# A nanobody against a Nif11 domain-containing protein

The starting design is a nanobody (VHH) that lies, mainly through CDR3, against the helices of a Nif11 domain-containing protein from Lentisphaerota. Nothing here is assayed: all structures and effects on binding are computed.

Target sequence: MSAEIARAFCVRMMTDEDFRAALAGVRETAEIDKIMADEKYSFTKDDLNKVVGEVVGHKLEEGELEKLVCGFYEEQMASGNPDACKVVVEWIRNLK

Starting nanobody, numbered sequentially along the chain: QVQLQESGGGLVQAGGSLRLSCAASGRTSSLNIVGWFRQAPGKEREFVATIKLSSGSTYYTDSVKGRFTISRDNAKNTVYLQMNSLKPDDTAVYYCAAIRFKINLNTPPEFYAYWGQGTQVTVSS

Here is the predicted structure of the unmutated complex.
């Protein structure tokens, strides 16, 4: 159940630019928690690590998930917003 | 912001060959993986082949190994699928798809963000 929800979140992160922008546009992790609750995304960090590991083809190392997520925002960082992934990365680090 | 257009489909007799092209336009420099998928009537869309644009590494579904070759021309922003020894079972609409994110070469289609409109390949016996 939560693994299926984590998979849906990963698909959306990879395919929905507006969703990615909504996550990056907040000022603090509590706002991301509200977005997750409104969207009914409930999963563990372990669920997320397993799905992402399947997608990239290896077991994730410490810190790797954060780097991969920040990669979604490279264009924004290059175009004058170097902190574009900061709040999303902090949210990932705190995910239980 | 990336558009994909397939071409090269058509009608061919069994044993024949076709070469499909997938031309990318827009913000193409960030594309990482391009793949070919196909869908026959009444069946689910299935993976055919992928290529990593940076390295040229390839992966094929078993039913096309030795018959199909995926290749790239990064200067033209185009990926090709050379299809040899075609069989009636290869009849399908062929789609190219792309993703900017680094992924496993046989990743399921739902993770691909950009899709072409498809090109029909029909192999007659």

In CDR3, F111 rests against target R7, C10, V11, M14 and V55, and F101 against target M14 and F72. Binder I103 meets target V55, whose backbone hydrogen-bonds to binder N104 and T107, while binder A113 lies on target T15. Salt bridges join binder E110 to target R7, and binder R100 and R27 (in CDR1) to target E75.

Each mutant is compared with the template, the best design so far.

## S30Y and Y112T

Together, S30Y and Y112T are predicted to impair binding severely. In the template, S30 in CDR1 only grazes target E75, and Y112 in CDR3 grazes target T15. The mutant has no reliable pose, a loss these faint contacts do not explain.

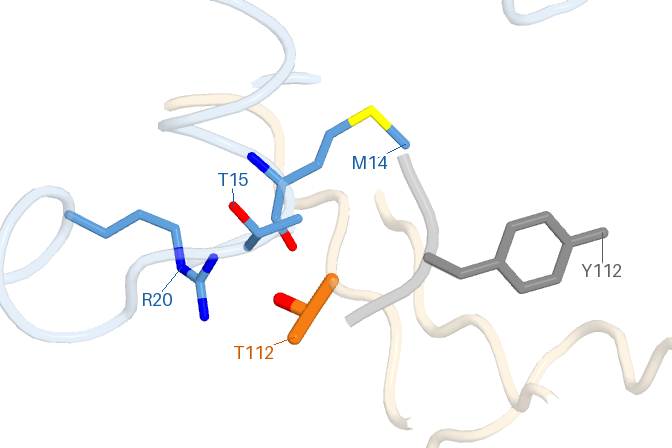
Y112T overlaid on the template pose, with the old side chain gray, the new one orange, and target M14, T15 and R20 blue. Here and below, any dashes link polar atoms that lie close in one sampled model; the text goes by what most predictions agree on, which may be fewer bonds.

## Y112R

Here Y112R is examined. Predicted binding is greatly diminished, and the nanobody cannot be placed with confidence. Since the tyrosine hardly reaches target T15, its ring may instead support the shape of CDR3, or the added charge may be unwelcome.

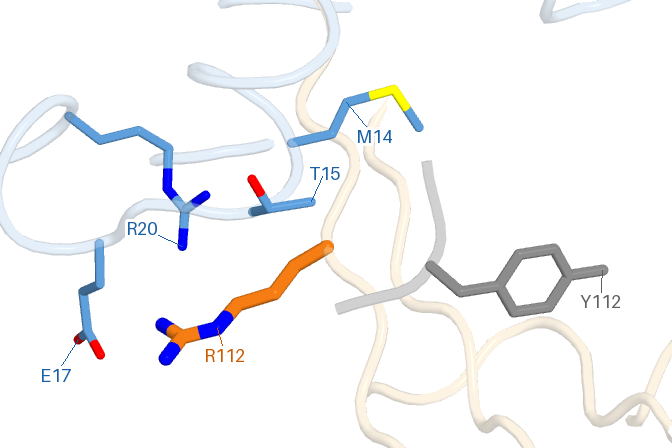
Y112R overlaid on the template pose, with target M14, T15, E17 and R20.

## F101L and Y112H

Given F101L and Y112H, modelled binding drops sharply. Leucine removes the ring lying against target M14 and F72, while histidine puts a smaller, more polar ring near target T15. Either replacement could explain why no dependable pose emerges.

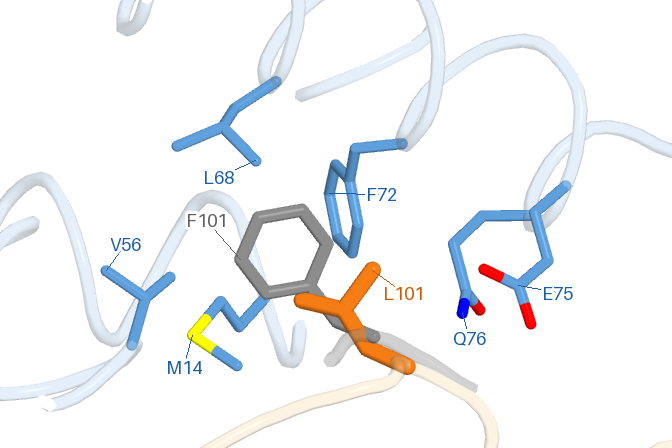
F101L among target M14, L68 and F72.

## A113L

When A113L is applied, contact with the target is expected to weaken greatly. Alanine's methyl group fits against target T15, whereas the leucine mutant finds no settled position. A branched hydrophobic side chain may be hard to accommodate here.

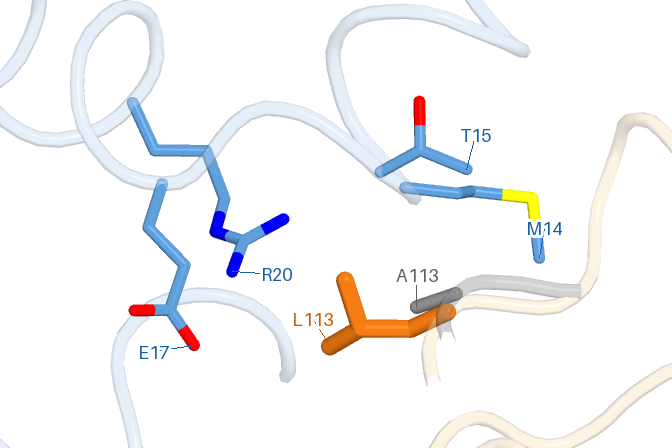
A113L beside target M14, T15, E17 and R20.

## I103V

I103V is predicted to improve binding substantially. Valine keeps the contact with target V55 using one carbon fewer, and binder F101 gains a contact with target R20. The smaller side chain may let the loop seat more comfortably. This mutant becomes the template.

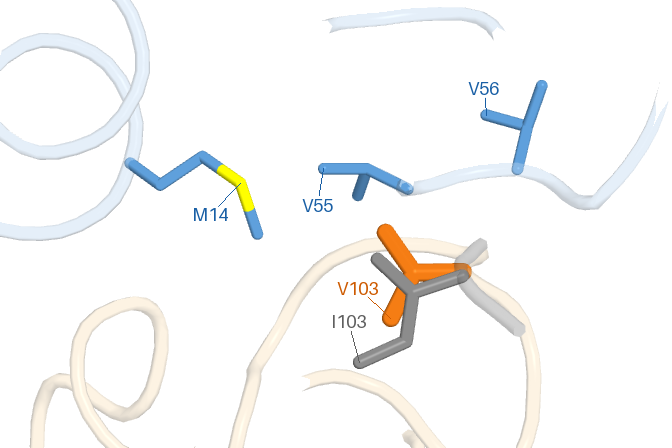
I103V with target M14, V55 and V56.

## K102R and A113Q

Here K102R and A113Q are examined. Computed binding is enhanced. R102 only brushes target V56, as lysine does, and target L68. Q113 trades alanine's contact with target T15 for packing on target M14 and hydrogen bonds to the M14 backbone and target Q76. An amide, which both donates and accepts hydrogen bonds, suits such partners.

Binder R27 and R100 exchange their salt bridges to target E75 for hydrogen bonds involving backbone, with target E75 and Q76 respectively, and binder F101 leaves target M14. The contacts point toward glutamine, though this pair cannot isolate it. Both replacements are carried forward.

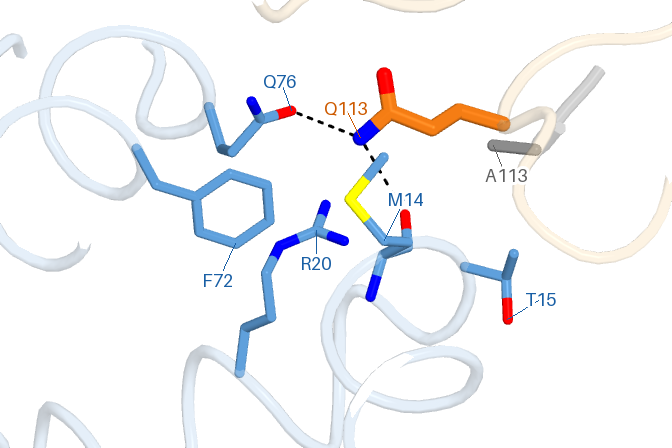
A113Q with target M14, T15 and Q76.

## R27E and F111L

With R27E and F111L, predicted binding falls steeply. In the template, R27 bonds to the backbone of target E75 and touches target A78, while F111 spans target R7, C10, V11 and V55. No reliable pose remains. Glutamate may be repelled by target E75, and leucine may cover too little of the ring's patch.

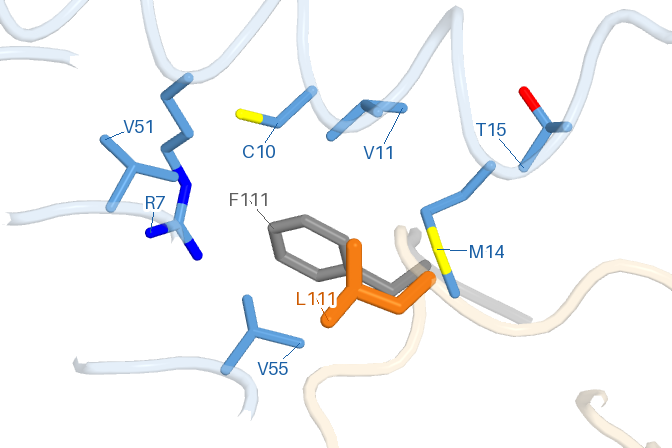
F111L overlaid on the template pose, with target R7, C10, V11 and V55.

## E110D and Q113F

When E110D and Q113F are applied, the interaction is expected to weaken markedly. Aspartate shortens the side chain that reaches target R7 and V11, and phenylalanine cannot make glutamine's hydrogen bonds to target M14 and Q76. The pose becomes uncertain, and either change may be responsible.

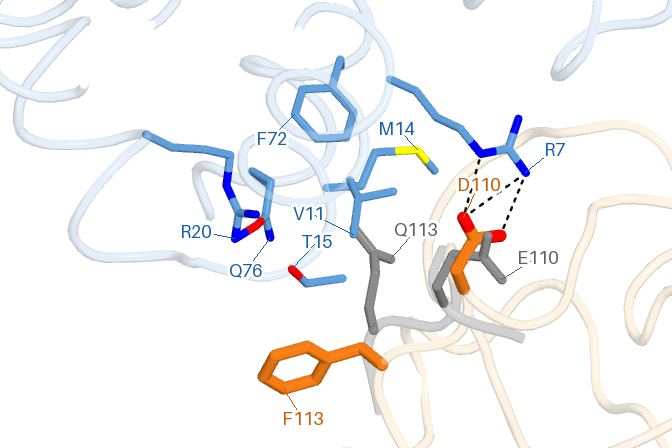
Q113F and E110D with target R7, V11, M14 and Q76.

## F101W

F101W is predicted to impair binding. Phenylalanine in this template lies against target L68 and F72. Tryptophan keeps target F72, loses L68, reaches M14 and R20, and hydrogen-bonds to the M14 backbone. The new contacts apparently fail to repay the larger ring's altered fit.

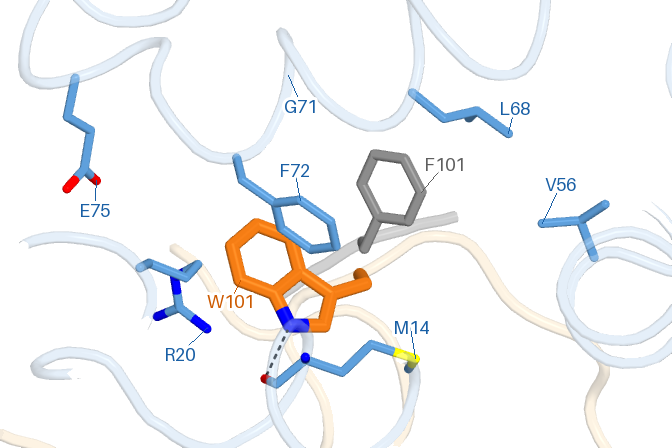
F101W among target M14, R20, L68 and F72.

## R100K and P108E

Here R100K and P108E are examined. Expected binding is much diminished, with no trustworthy pose. R100 lies along target E75 and Q76, where lysine may not reproduce its packing. P108 scarcely touches target R7, but replacing a rigid proline could loosen CDR3.

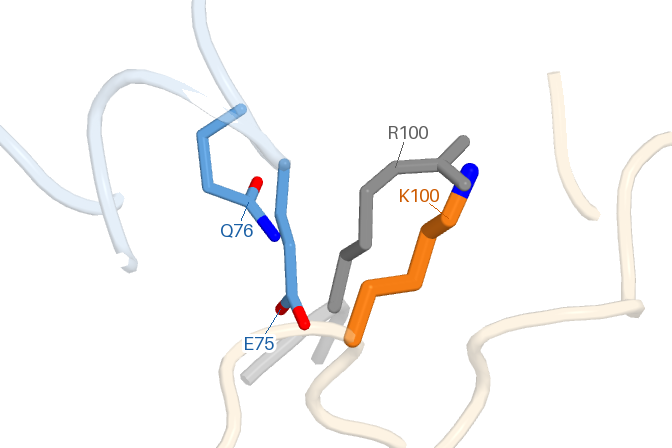
R100K beside target E75 and Q76.

## K52R and Y112W

Given K52R and Y112W, modelled binding rises. Position 52, in CDR2, has no steady target contact with either side chain, and W112 skims target T15 just as tyrosine does. The new contact lies elsewhere, between binder I99 and target M14, suggesting an indirect effect on loop shape. Neither replacement can be credited alone, and both enter the template.

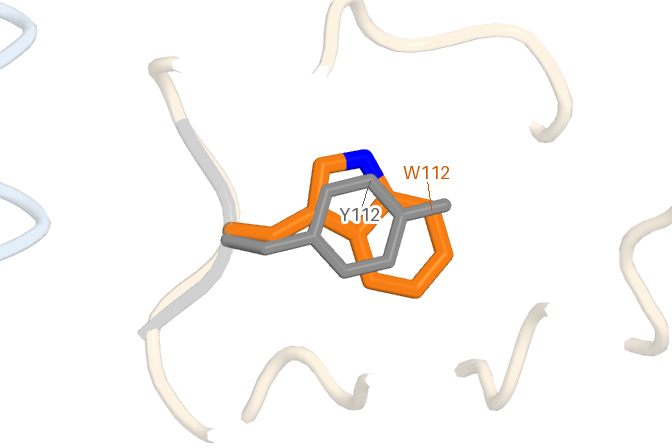
Y112W, with no target residue near enough to be drawn.

## R27Y and R102A

When R27Y and R102A are applied, contact with the target is expected to weaken. R27 bonds to the backbone of target E75 and Q76 and rests on target A78, whereas tyrosine holds no lasting contact. Position 102 grazes target V56 either way. The lost CDR1 contacts are a plausible cause, though R102A may contribute.

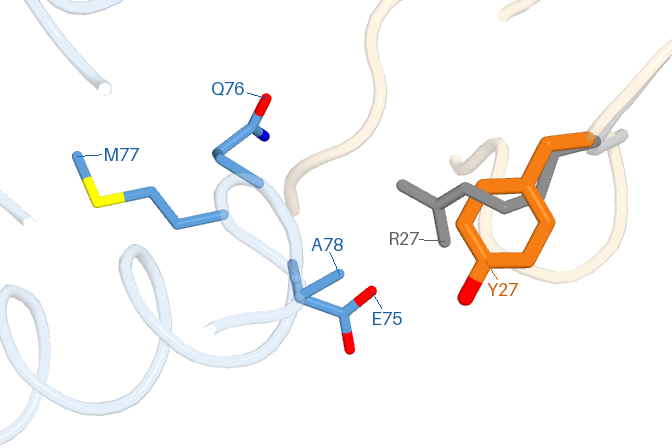
R27Y beside target E75, Q76, M77 and A78.

## I99R and Q113H

I99R with Q113H is predicted to impair binding greatly. Both original residues lie against target M14. Arginine brings a charge to that nonpolar side chain, and histidine may not match glutamine's hydrogen-bond geometry. The mutant cannot be placed reliably.

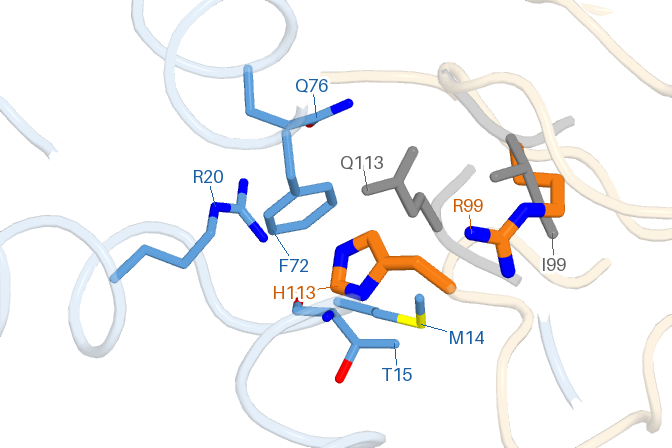
Q113H and I99R with target M14, F72 and Q76.

## F101L

Here F101L is examined alone. Predicted binding is diminished. Phenylalanine covers target L68, G71 and F72, while leucine touches target M14 and F72. Both leucine and tryptophan give up target L68, suggesting that phenylalanine's size and flat shape suit this helix face.

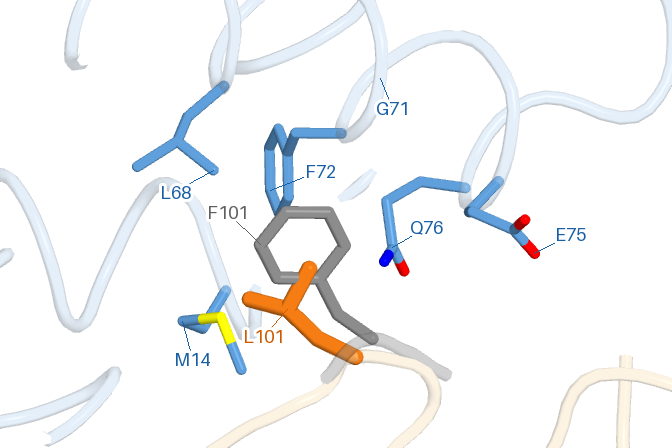
F101L among target M14, L68, G71 and F72.

## N104L and F111V

With N104L and F111V, computed binding drops heavily, and no convincing pose is found. N104 hydrogen-bonds to the backbone of target E54 and V55. Leucine could keep a main-chain bond but has no polar side chain, and valine offers far less surface than F111 to target R7, C10, V11 and V55. The two effects cannot be separated.

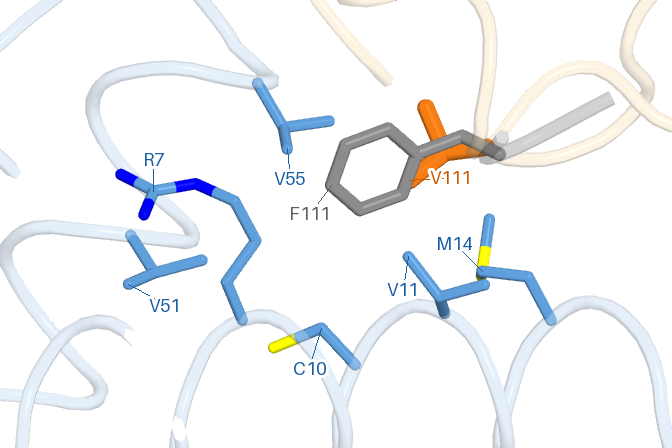
F111V among target R7, C10, V11 and V55.

## W112Y and Q113A

When W112Y and Q113A restore two starting residues, the interaction is expected to weaken. Position 112 stays at the fringe of target T15. Alanine returns to T15, giving up glutamine's bonds to target M14 and Q76. Binder R27 loses its hold on target E75, Q76 and A78, and binder R100 regains its salt bridge to target E75 but approaches the like-charged target R20.

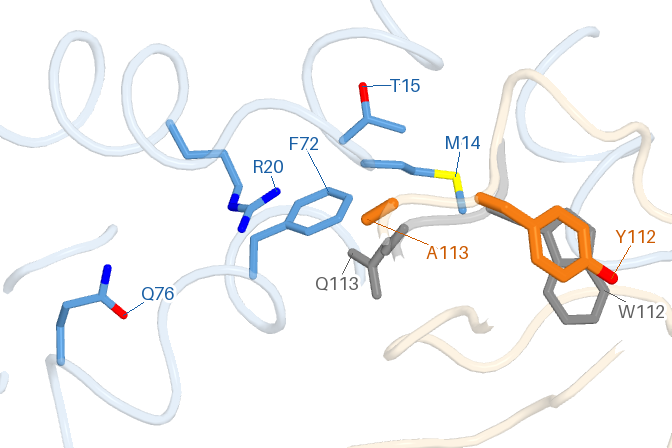
Q113A and W112Y with target M14, T15, R20 and Q76.

## Q113A

Q113A alone is predicted to impair binding. Again, contact with target T15 replaces the bonds to target M14 and Q76. Binder R27 and R100 both recover salt bridges to target E75, but R27 loses its backbone bonds and R100 nears target R20. This mutant isolates glutamine's benefit and suggests that the arrangement it supports outweighs those salt bridges.

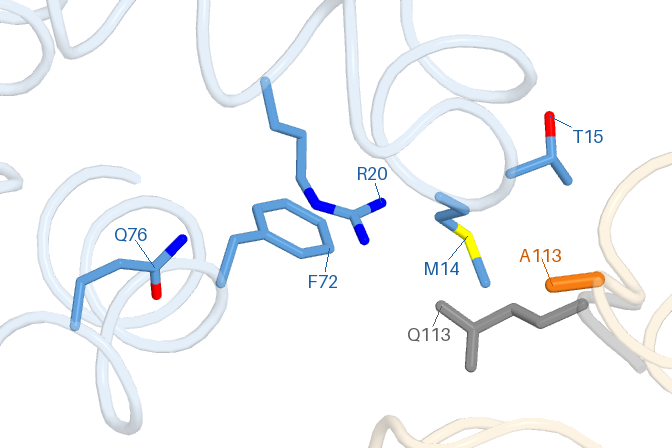
Q113A with target M14, T15, R20 and Q76.

## The final design and what the target wants

The best design carries K52R, K102R, I103V, Y112W and A113Q, and is predicted to bind far better than the start, with a confidently modelled interface.

Final sequence: QVQLQESGGGLVQAGGSLRLSCAASGRTSSLNIVGWFRQAPGKEREFVATIRLSSGSTYYTDSVKGRFTISRDNAKNTVYLQMNSLKPDDTAVYYCAAIRFRVNLNTPPEFWQYWGQGTQVTVSS

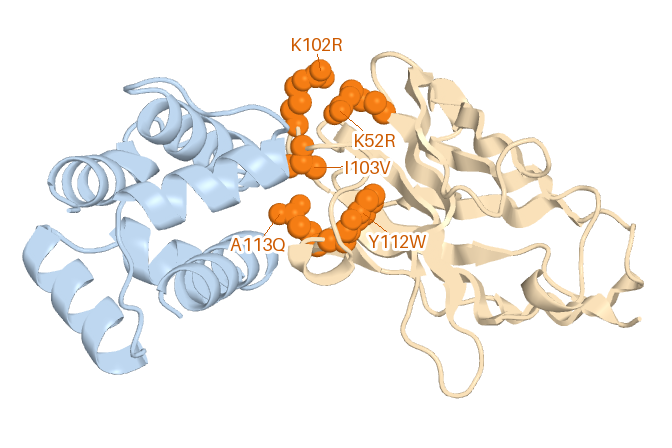
The final complex, with the target pale blue, the binder pale orange, and side chains that differ from the start as orange spheres.

The predictions favor closely sized hydrophobic side chains in CDR3: phenylalanine at 101 against target L68, G71 and F72, and valine at 103 against target V55. They also favor glutamine at 113, linking target M14 and Q76, and tyrosine or tryptophan at 112, although that ring hardly meets the target.

The modelled interface also rests on hydrophobic I99 against target M14, aromatic F111 across target R7, C10, V11 and V55, and acidic E110 paired with target R7. Binder N104 and R27 supply hydrogen bonds to the target backbone. These five are replaced only in double mutants, so their individual importance is less certain.

The predictions disfavor leucine or tryptophan at 101, arginine at 112, and alanine or leucine at 113. On this surface, fit and well-placed hydrogen bonds appear to matter more than added bulk or extra salt bridges.